# Antibody Fv variants against an Actinidia pectinesterase inhibitor domain-containing protein

Target, a pectinesterase inhibitor domain-containing protein from Actinidia: MTIRATSEHTKLAISMASKITTNSETASQLASIVGDCKDSYIDALDNLKEMMNALPSRDVGIMNSMLSAAIMDFSDCDDEFSGLNSPLLEFDAKLTKMTSNGLALIKLWSFIVVEVHIGC

Starting Fv, with VH and VL each numbered sequentially: VH: EVQLVESGAEVKKPGASVKVSCKASGYSFTKRPITWVRQAPGQGLEWMGWINAGDGETNYAQRLQGRVTMTTDTSTSTAYMELRSLRSDDTAVYYCARIRPIGYYPPSGYYSPWGQGTLVTVSS VL: DIQMTQSPSSLSASVGDRVTITCRASQSISRWLNWYQQKPGKAPKLLISAKNRLRSGVPSRFSGSGSGTDFTLTISSLQPDDFATYYCQQSFDEPSTFGQGTKLEIK

The predicted pose of the binder on its target:
Amino acid sequence: MTIRATSEHTKLAISMASKITTNSETASQLASIVGDCKDSYIDALDNLKEMMNALPSRDVGIMNSMLSAAIMDFSDCDDEFSGLNSPLLEFDAKLTKMTSNGLALIKLWSFIVVEVHIGC
Amino acid sequence: EVQLVESGAEVKKPGASVKVSCKASGYSFTKRPITWVRQAPGQGLEWMGWINAGDGETNYAQRLQGRVTMTTDTSTSTAYMELRSLRSDDTAVYYCARIRPIGYYPPSGYYSPWGQGTLVTVSS
Amino acid sequence: DIQMTQSPSSLSASVGDRVTITCRASQSISRWLNWYQQKPGKAPKLLISAKNRLRSGVPSRFSGSGSGTDFTLTISSLQPDDFATYYCQQSFDEPSTFGQGTKLEIK
């Protein structure tokens, strides 16, 4: 899995969240929670972009911080649905796994040099 | 719904201590830090410190080192802030807030939601 | 510590006005600038994160811009509900710090 693939999947999650919040039949509580999830996904996209921007300088500290923040963004969405059925559950699970794999790869390569292994 | 609910207002004399509680609901309490921010009457926001609800790690504002202790009780999802050796200039509204990490160097982040605030009045 | 300086400290404006509040950091904070609104007797409320990310439920008349050291909050057409104090906060580095606030009052 690549960080670019993770960013594209996050865009799909944003699109799904947008469809849910703009549907006139969506209950107001659900629309409010999904709106917060959409905000979290936008934050995750920004964090993934900043991680990619840190590649040329090989700043492993920033790269770890940005990927960890993105994982937290996906987790925040799930936390708001505690006790409710989440229409975004499988998006959050997949995005978390993809981002965690990226974080593990960066940790593995920290002794050698951060290589470009997050290409398409 | 994510909520933080703080304990009630307190009136204290100089030299006393105060302990403010902050009960969290609607999210996984141990996954996010809790920060404390105070606001003296007519003044801006002053950061006091944070506590990581997961492992109990703390970081306190340098001006409050030695006088402040932050703790959590994970069984009740409650954070506590204790300020000792109170002075009249400690009169303020004390807010708790959840940190959502963003930025390059965690645990920096934005604060949402906030508790409703606890007025602590220190008067001789 | 990173110092955050807001200007103006206070501002009087009328309903319908375009309002601009600025925040300057003592060193670059990239995009990691947040804006809060606080009404009397209430806790601050997050309006905008990461310089320009409008929070859900916040009216679209609010917008943020800037980068590095200079940031701006804009209200395109002031409404009665917008009279409050506004704070910026950097979330780039620890300790996270706030501007001194900008009080927006009705003219």

None of these binders was made or assayed; all structures and binding effects are predictions.

## Trial 1: VH K31R/R32H

In CDR-H1, K31 hydrogen-bonded to target S75 and formed a salt bridge with D79, while R32 lay against target M72, bonded to its backbone and paired with D76. The swaps were predicted to make the binder less potent than its parent, the starting design. No reliable pose emerged, but histidine, shorter and mostly uncharged, would probably struggle to replace arginine beside D76.

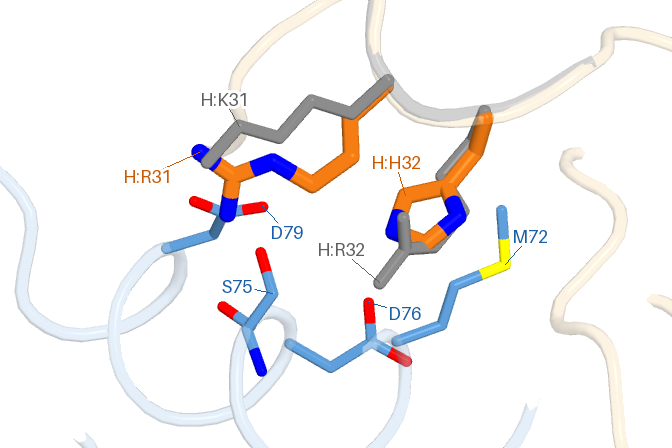
VH K31R/R32H overlaid on the parent's pose near target M72, S75, D76 and D79, with old side chains gray, new ones orange and target residues blue. These views use one predicted model apiece and draw its polar contacts as dashes; the text counts only contacts that most of the models share.

## Trial 2: VH R100I and VL R31Y

VH R100, in CDR-H3, hydrogen-bonded to target S40 and formed salt bridges with D43, D73 and D76. VL R31, in CDR-L1, paired with target D46. Against the parent, the variant lost heavily on predicted affinity. Its placement was uncertain, but both swaps removed positive charge from an acidic surface, and isoleucine offers carboxylates no hydrogen bonds.

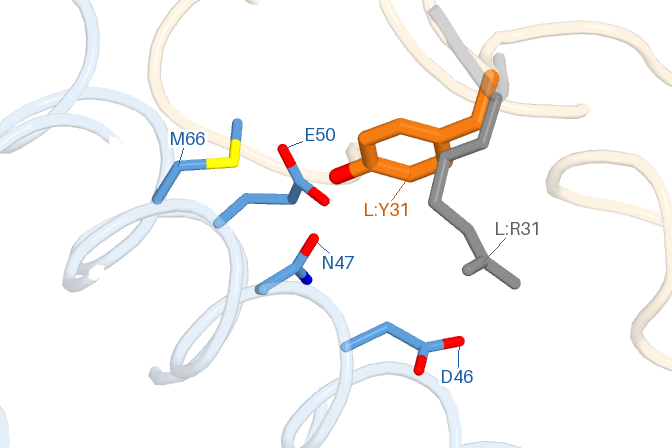
VL R31Y overlaid on the parent's pose, with target D46, N47, E50 and M66.

## Trial 3: VH G26P and VL S56G

VH G26 only grazed target D79 and E80. VL S56, in CDR-L2, rested on target G35 and bonded to D39 through its backbone. Predicted binding moved downward, and the model could not settle on a pose. Proline may have constrained CDR-H1, or glycine may have loosened CDR-L2 and given up the packing on G35.

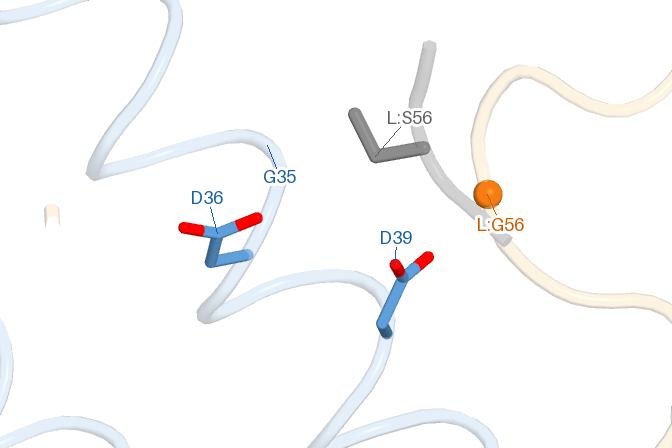
VL S56G beside target G35, D36 and D39.

## Trial 4: VH S28Q and VL L54A

Both positions were peripheral, VH S28 brushing target D79 and VL L54 brushing target D39. Applied to the parent, the pair was predicted to be detrimental to binding. No dependable pose was obtained, and such faint original contacts do not explain the loss.

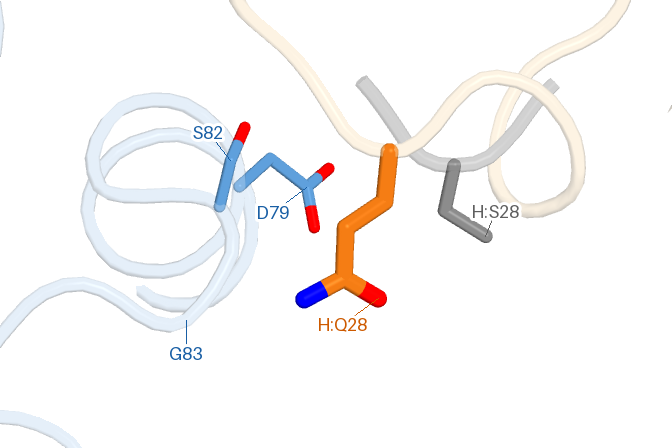
VH S28Q with target D79, S82 and G83.

## Trial 5: VH K31Q and VL R31Y

VH K31 engaged target S75 and D79, and VL R31 engaged target D46. With these swaps, the binder's engagement was expected to be severely impaired. The pose was unresolved. Glutamine and tyrosine can donate hydrogen bonds but cannot form salt bridges, so losing two positive charges together was a plausible cause.

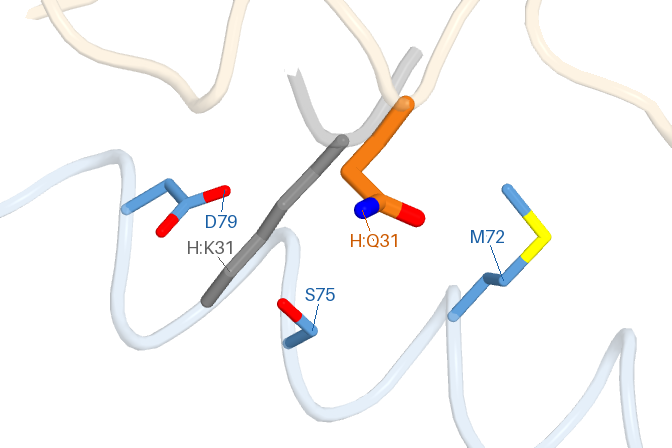
VH K31Q with target M72, S75 and D79.

## Trial 6: VL R53H/S56N

In CDR-L2, R53 packed against target I42 and paired with D46, while S56 contacted target G35 and D39. According to the prediction, the swaps made the binder better at holding the target, and this variant became the parent.

H53 stayed against I42 but gave up the salt bridge. N56 kept the serine's contacts and added hydrogen bonds to target D36 and the backbone of S32. The longer reach of the asparagine amide may have outweighed the lost ion pair, although neither swap was tried alone.

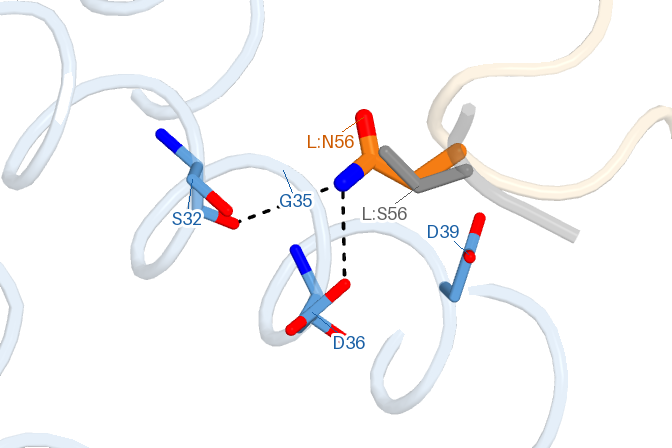
VL S56N among target S32, G35, D36 and D39.

## Trial 7: VH Y104W/Y110G

In CDR-H3, Y104 rested on target I62, and Y110 both packed against and hydrogen-bonded to target D43. The model suggested that these swaps would leave the binder far less potent than the parent. It gave no trustworthy pose. Tryptophan may have fitted poorly beside I62, or glycine may have left a gap and made the loop too flexible.

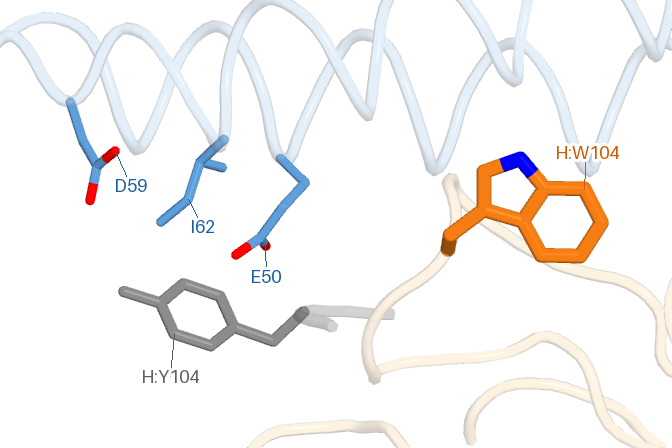
VH Y104W overlaid on the parent's pose, with target E50, D59 and I62.

## Trial 8: VH R100N/Y110L

VH R100 bridged target D43, D73 and D76, and VH Y110 also bonded to D43. The variant fell far behind the parent on computed affinity and could not be placed with confidence. Asparagine is polar but lacks arginine's charge and length, so the aspartate cluster probably lost its counter-ion. The leucine's share of the effect was unknown.

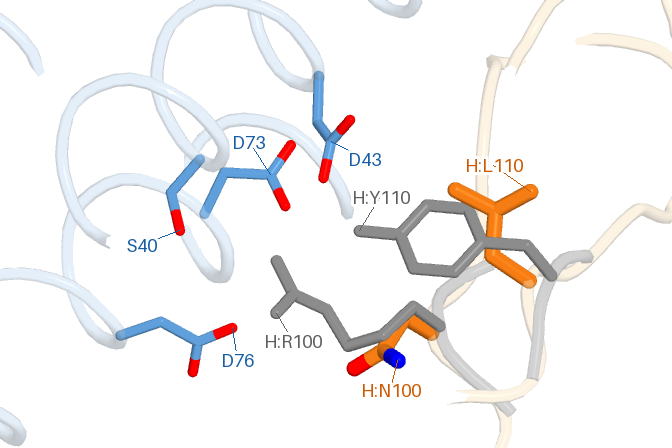
VH R100N/Y110L overlaid on the parent's pose, with target S40, D43, D73 and D76.

## Trial 9: VH K31R and VL R31H

VH K31 contacted target S75 and D79. VL R31 paired with target D46 but also sat near the like charge of target K49. Predicted binding showed no clear movement, and the parent was retained.

VH R31 kept the bond to S75 but not the salt bridge to D79. VL H31 hydrogen-bonded to D46 and packed against target E50. That packing, with relief from repulsion by K49, may have offset the lost ion pairs. The tolerance of VH K31R here also cast suspicion on R32H in trial 1.

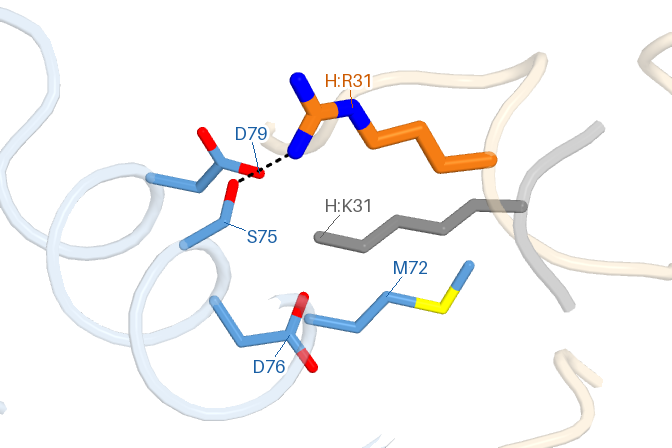
VH K31R with target M72, S75, D76 and D79.

## Trial 10: VH I102L and VL R55Y

VH I102 lay against target D43, and VL R55 formed salt bridges with target D39 and D43. Together the swaps were predicted to be highly detrimental to binding. With no firm pose to inspect, the likelier cause was the charge removed by R55Y, since I102L only rearranged a nonpolar side chain.

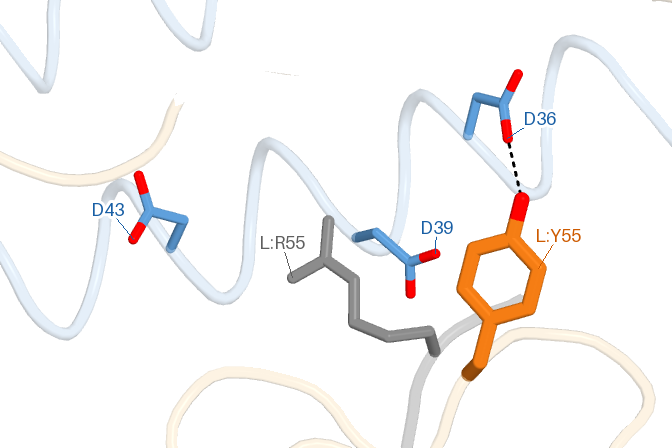
VL R55Y with target D36, D39 and D43.

## Trial 11: VH Y110D and VL W32K

VH Y110 bonded to target D43, while the ring of VL W32 covered target D46 and E50. On taking these swaps, the binder was expected to engage the target much more weakly. The geometry remained uncertain. An aspartate near D43 would probably be repelled, and lysine, despite its complementary charge, lacks tryptophan's broad packing face.

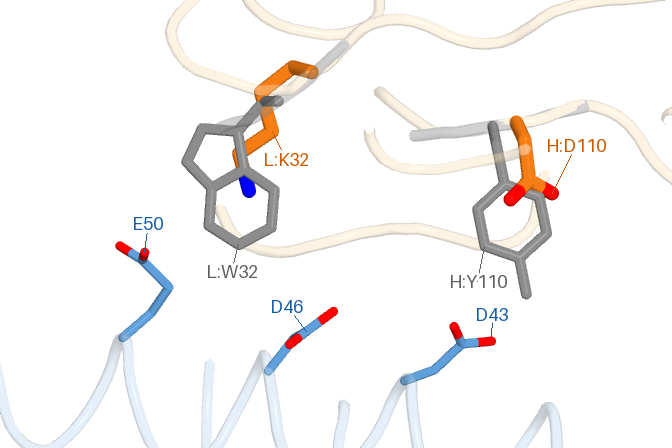
VL W32K and VH Y110D with target D43, D46 and E50.

## Trial 12: VH R32K and VL N56R

VH R32 packed against target M72 and paired with D76. VL N56 rested on target G35 and bonded to S32, D36 and D39. The prediction made the variant much worse at holding the target, with no convincing pose. Net positive charge rose, so shape probably mattered: lysine lacks arginine's flat, multiply bonding tip, and arginine may be too long for the asparagine's niche.

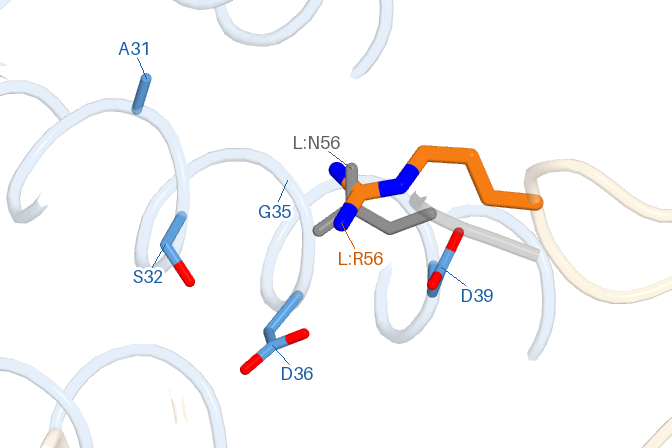
VL N56R with target A31, S32, G35, D36 and D39.

## Trial 13: VH Y27R/I102H

Y27, in CDR-H1, had no stable contact with the target, and I102, in CDR-H3, packed against target D43. The swaps were predicted to render the binder far more potent, and the variant became the parent.

R27 formed a salt bridge with target D79. H102 packed against both D43 and D46 and hydrogen-bonded to D46, while VH Y105 regained contact with target I62. Each swap supplied a partner for a carboxylate, which plausibly explained the gain, though their contributions could not be separated.

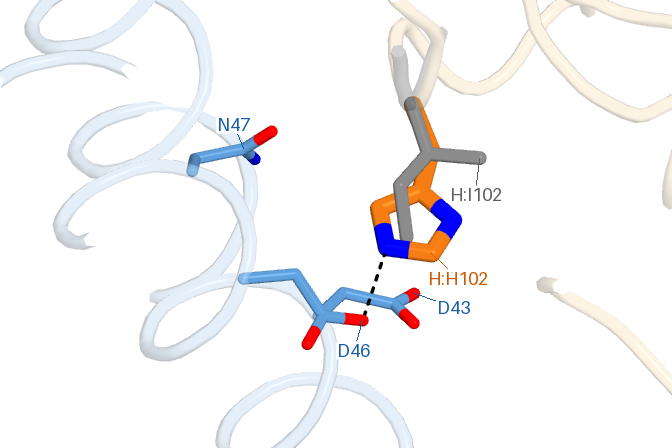
VH I102H with target D43, D46 and N47.

## Trial 14: VH Y110I and VL R31K

VH Y110 still packed against and bonded to target D43, whereas VL R31 now only skimmed target D46. The variant beat the parent on predicted affinity and replaced it.

VL K31 formed salt bridges with target D46 and E50 and lay against E50. VH I110 kept only a marginal contact with D43, which gained a hydrogen bond from VL H53. VH Y104 picked up packing on target M66, while VH R100 lost its packing on D76 but kept the salt bridge. The lysine's ion pairs may have driven the gain, and the tyrosine's bond to D43 appeared dispensable in this setting.

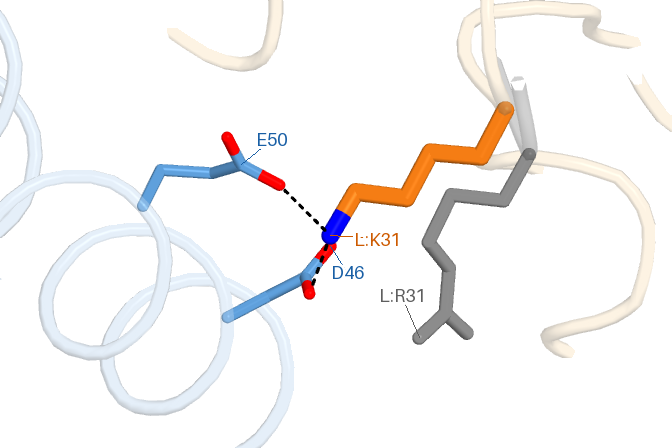
VL R31K with target D46 and E50.

## Trial 15: VH P101V and VL R55K

VH P101 sat on target A69 and M72, with a backbone hydrogen bond to N47. VL R55 paired with target D39 and D43. Predicted binding turned sharply downward, and the parent stood.

V101 preserved the packing but lost the bond to N47, perhaps because proline had held the loop in shape. K55 still touched D39 but formed a salt bridge only with D43, suggesting that arginine's wider tip was needed to span both aspartates.

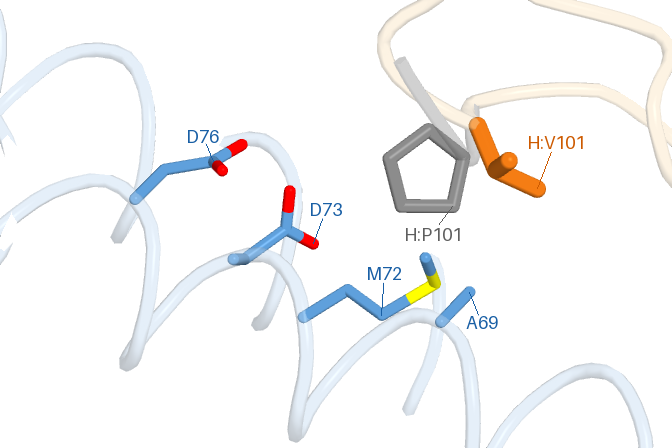
VH P101V with target A69, M72, D73 and D76.

## The resulting design

The best design came from trial 14 and carried VH Y27R/I102H/Y110I and VL R31K/R53H/S56N. Its predicted binding was far stronger than that of the starting Fv, and its interface was modelled with confidence.

Final sequence: VH: EVQLVESGAEVKKPGASVKVSCKASGRSFTKRPITWVRQAPGQGLEWMGWINAGDGETNYAQRLQGRVTMTTDTSTSTAYMELRSLRSDDTAVYYCARIRPHGYYPPSGIYSPWGQGTLVTVSS VL: DIQMTQSPSSLSASVGDRVTITCRASQSISKWLNWYQQKPGKAPKLLISAKNHLRNGVPSRFSGSGSGTDFTLTISSLQPDDFATYYCQQSFDEPSTFGQGTKLEIK

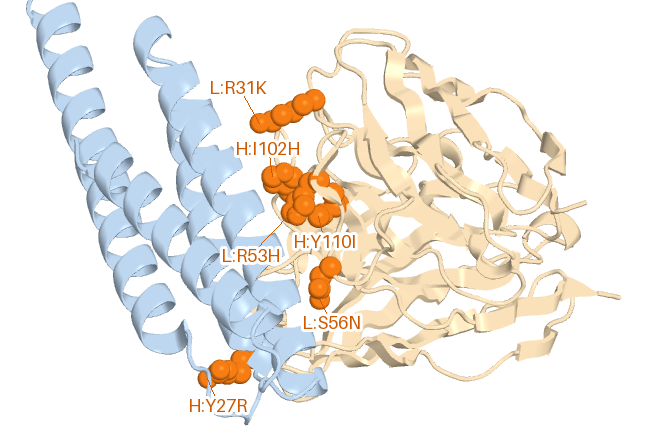
The final complex, with the target pale blue, the binder pale orange and side chains that differ from the start shown as orange spheres.

## What this target wants from a binder

The site was a largely helical, strongly acidic face, and the predictions favored well-placed cations: VH R100 at target D43 and D76, VH R32 at D76, VL R55 at D39 and D43, and VL K31 at D46 and E50. Framework residue VH R98 also paired with target E80. VH R27 arrived with the largest gain, but its salt bridge was not evident in the final model, where VH S28 bonded to target D79.

Compact hydrogen-bonding side chains were favored at VH H102, VL H53 and VL N56. Rings supplied much of the packing: VH P101 on target A69 and M72, VH Y104 and Y105 around target I62, and VL W32 on target E50.

The predictions argued against neutralizing VH R100 or VL R55, putting tyrosine at VL 31, adding an acid near target D43, or treating lysine and arginine as interchangeable. Because every trial combined two swaps, each of these single-position preferences remains an inference.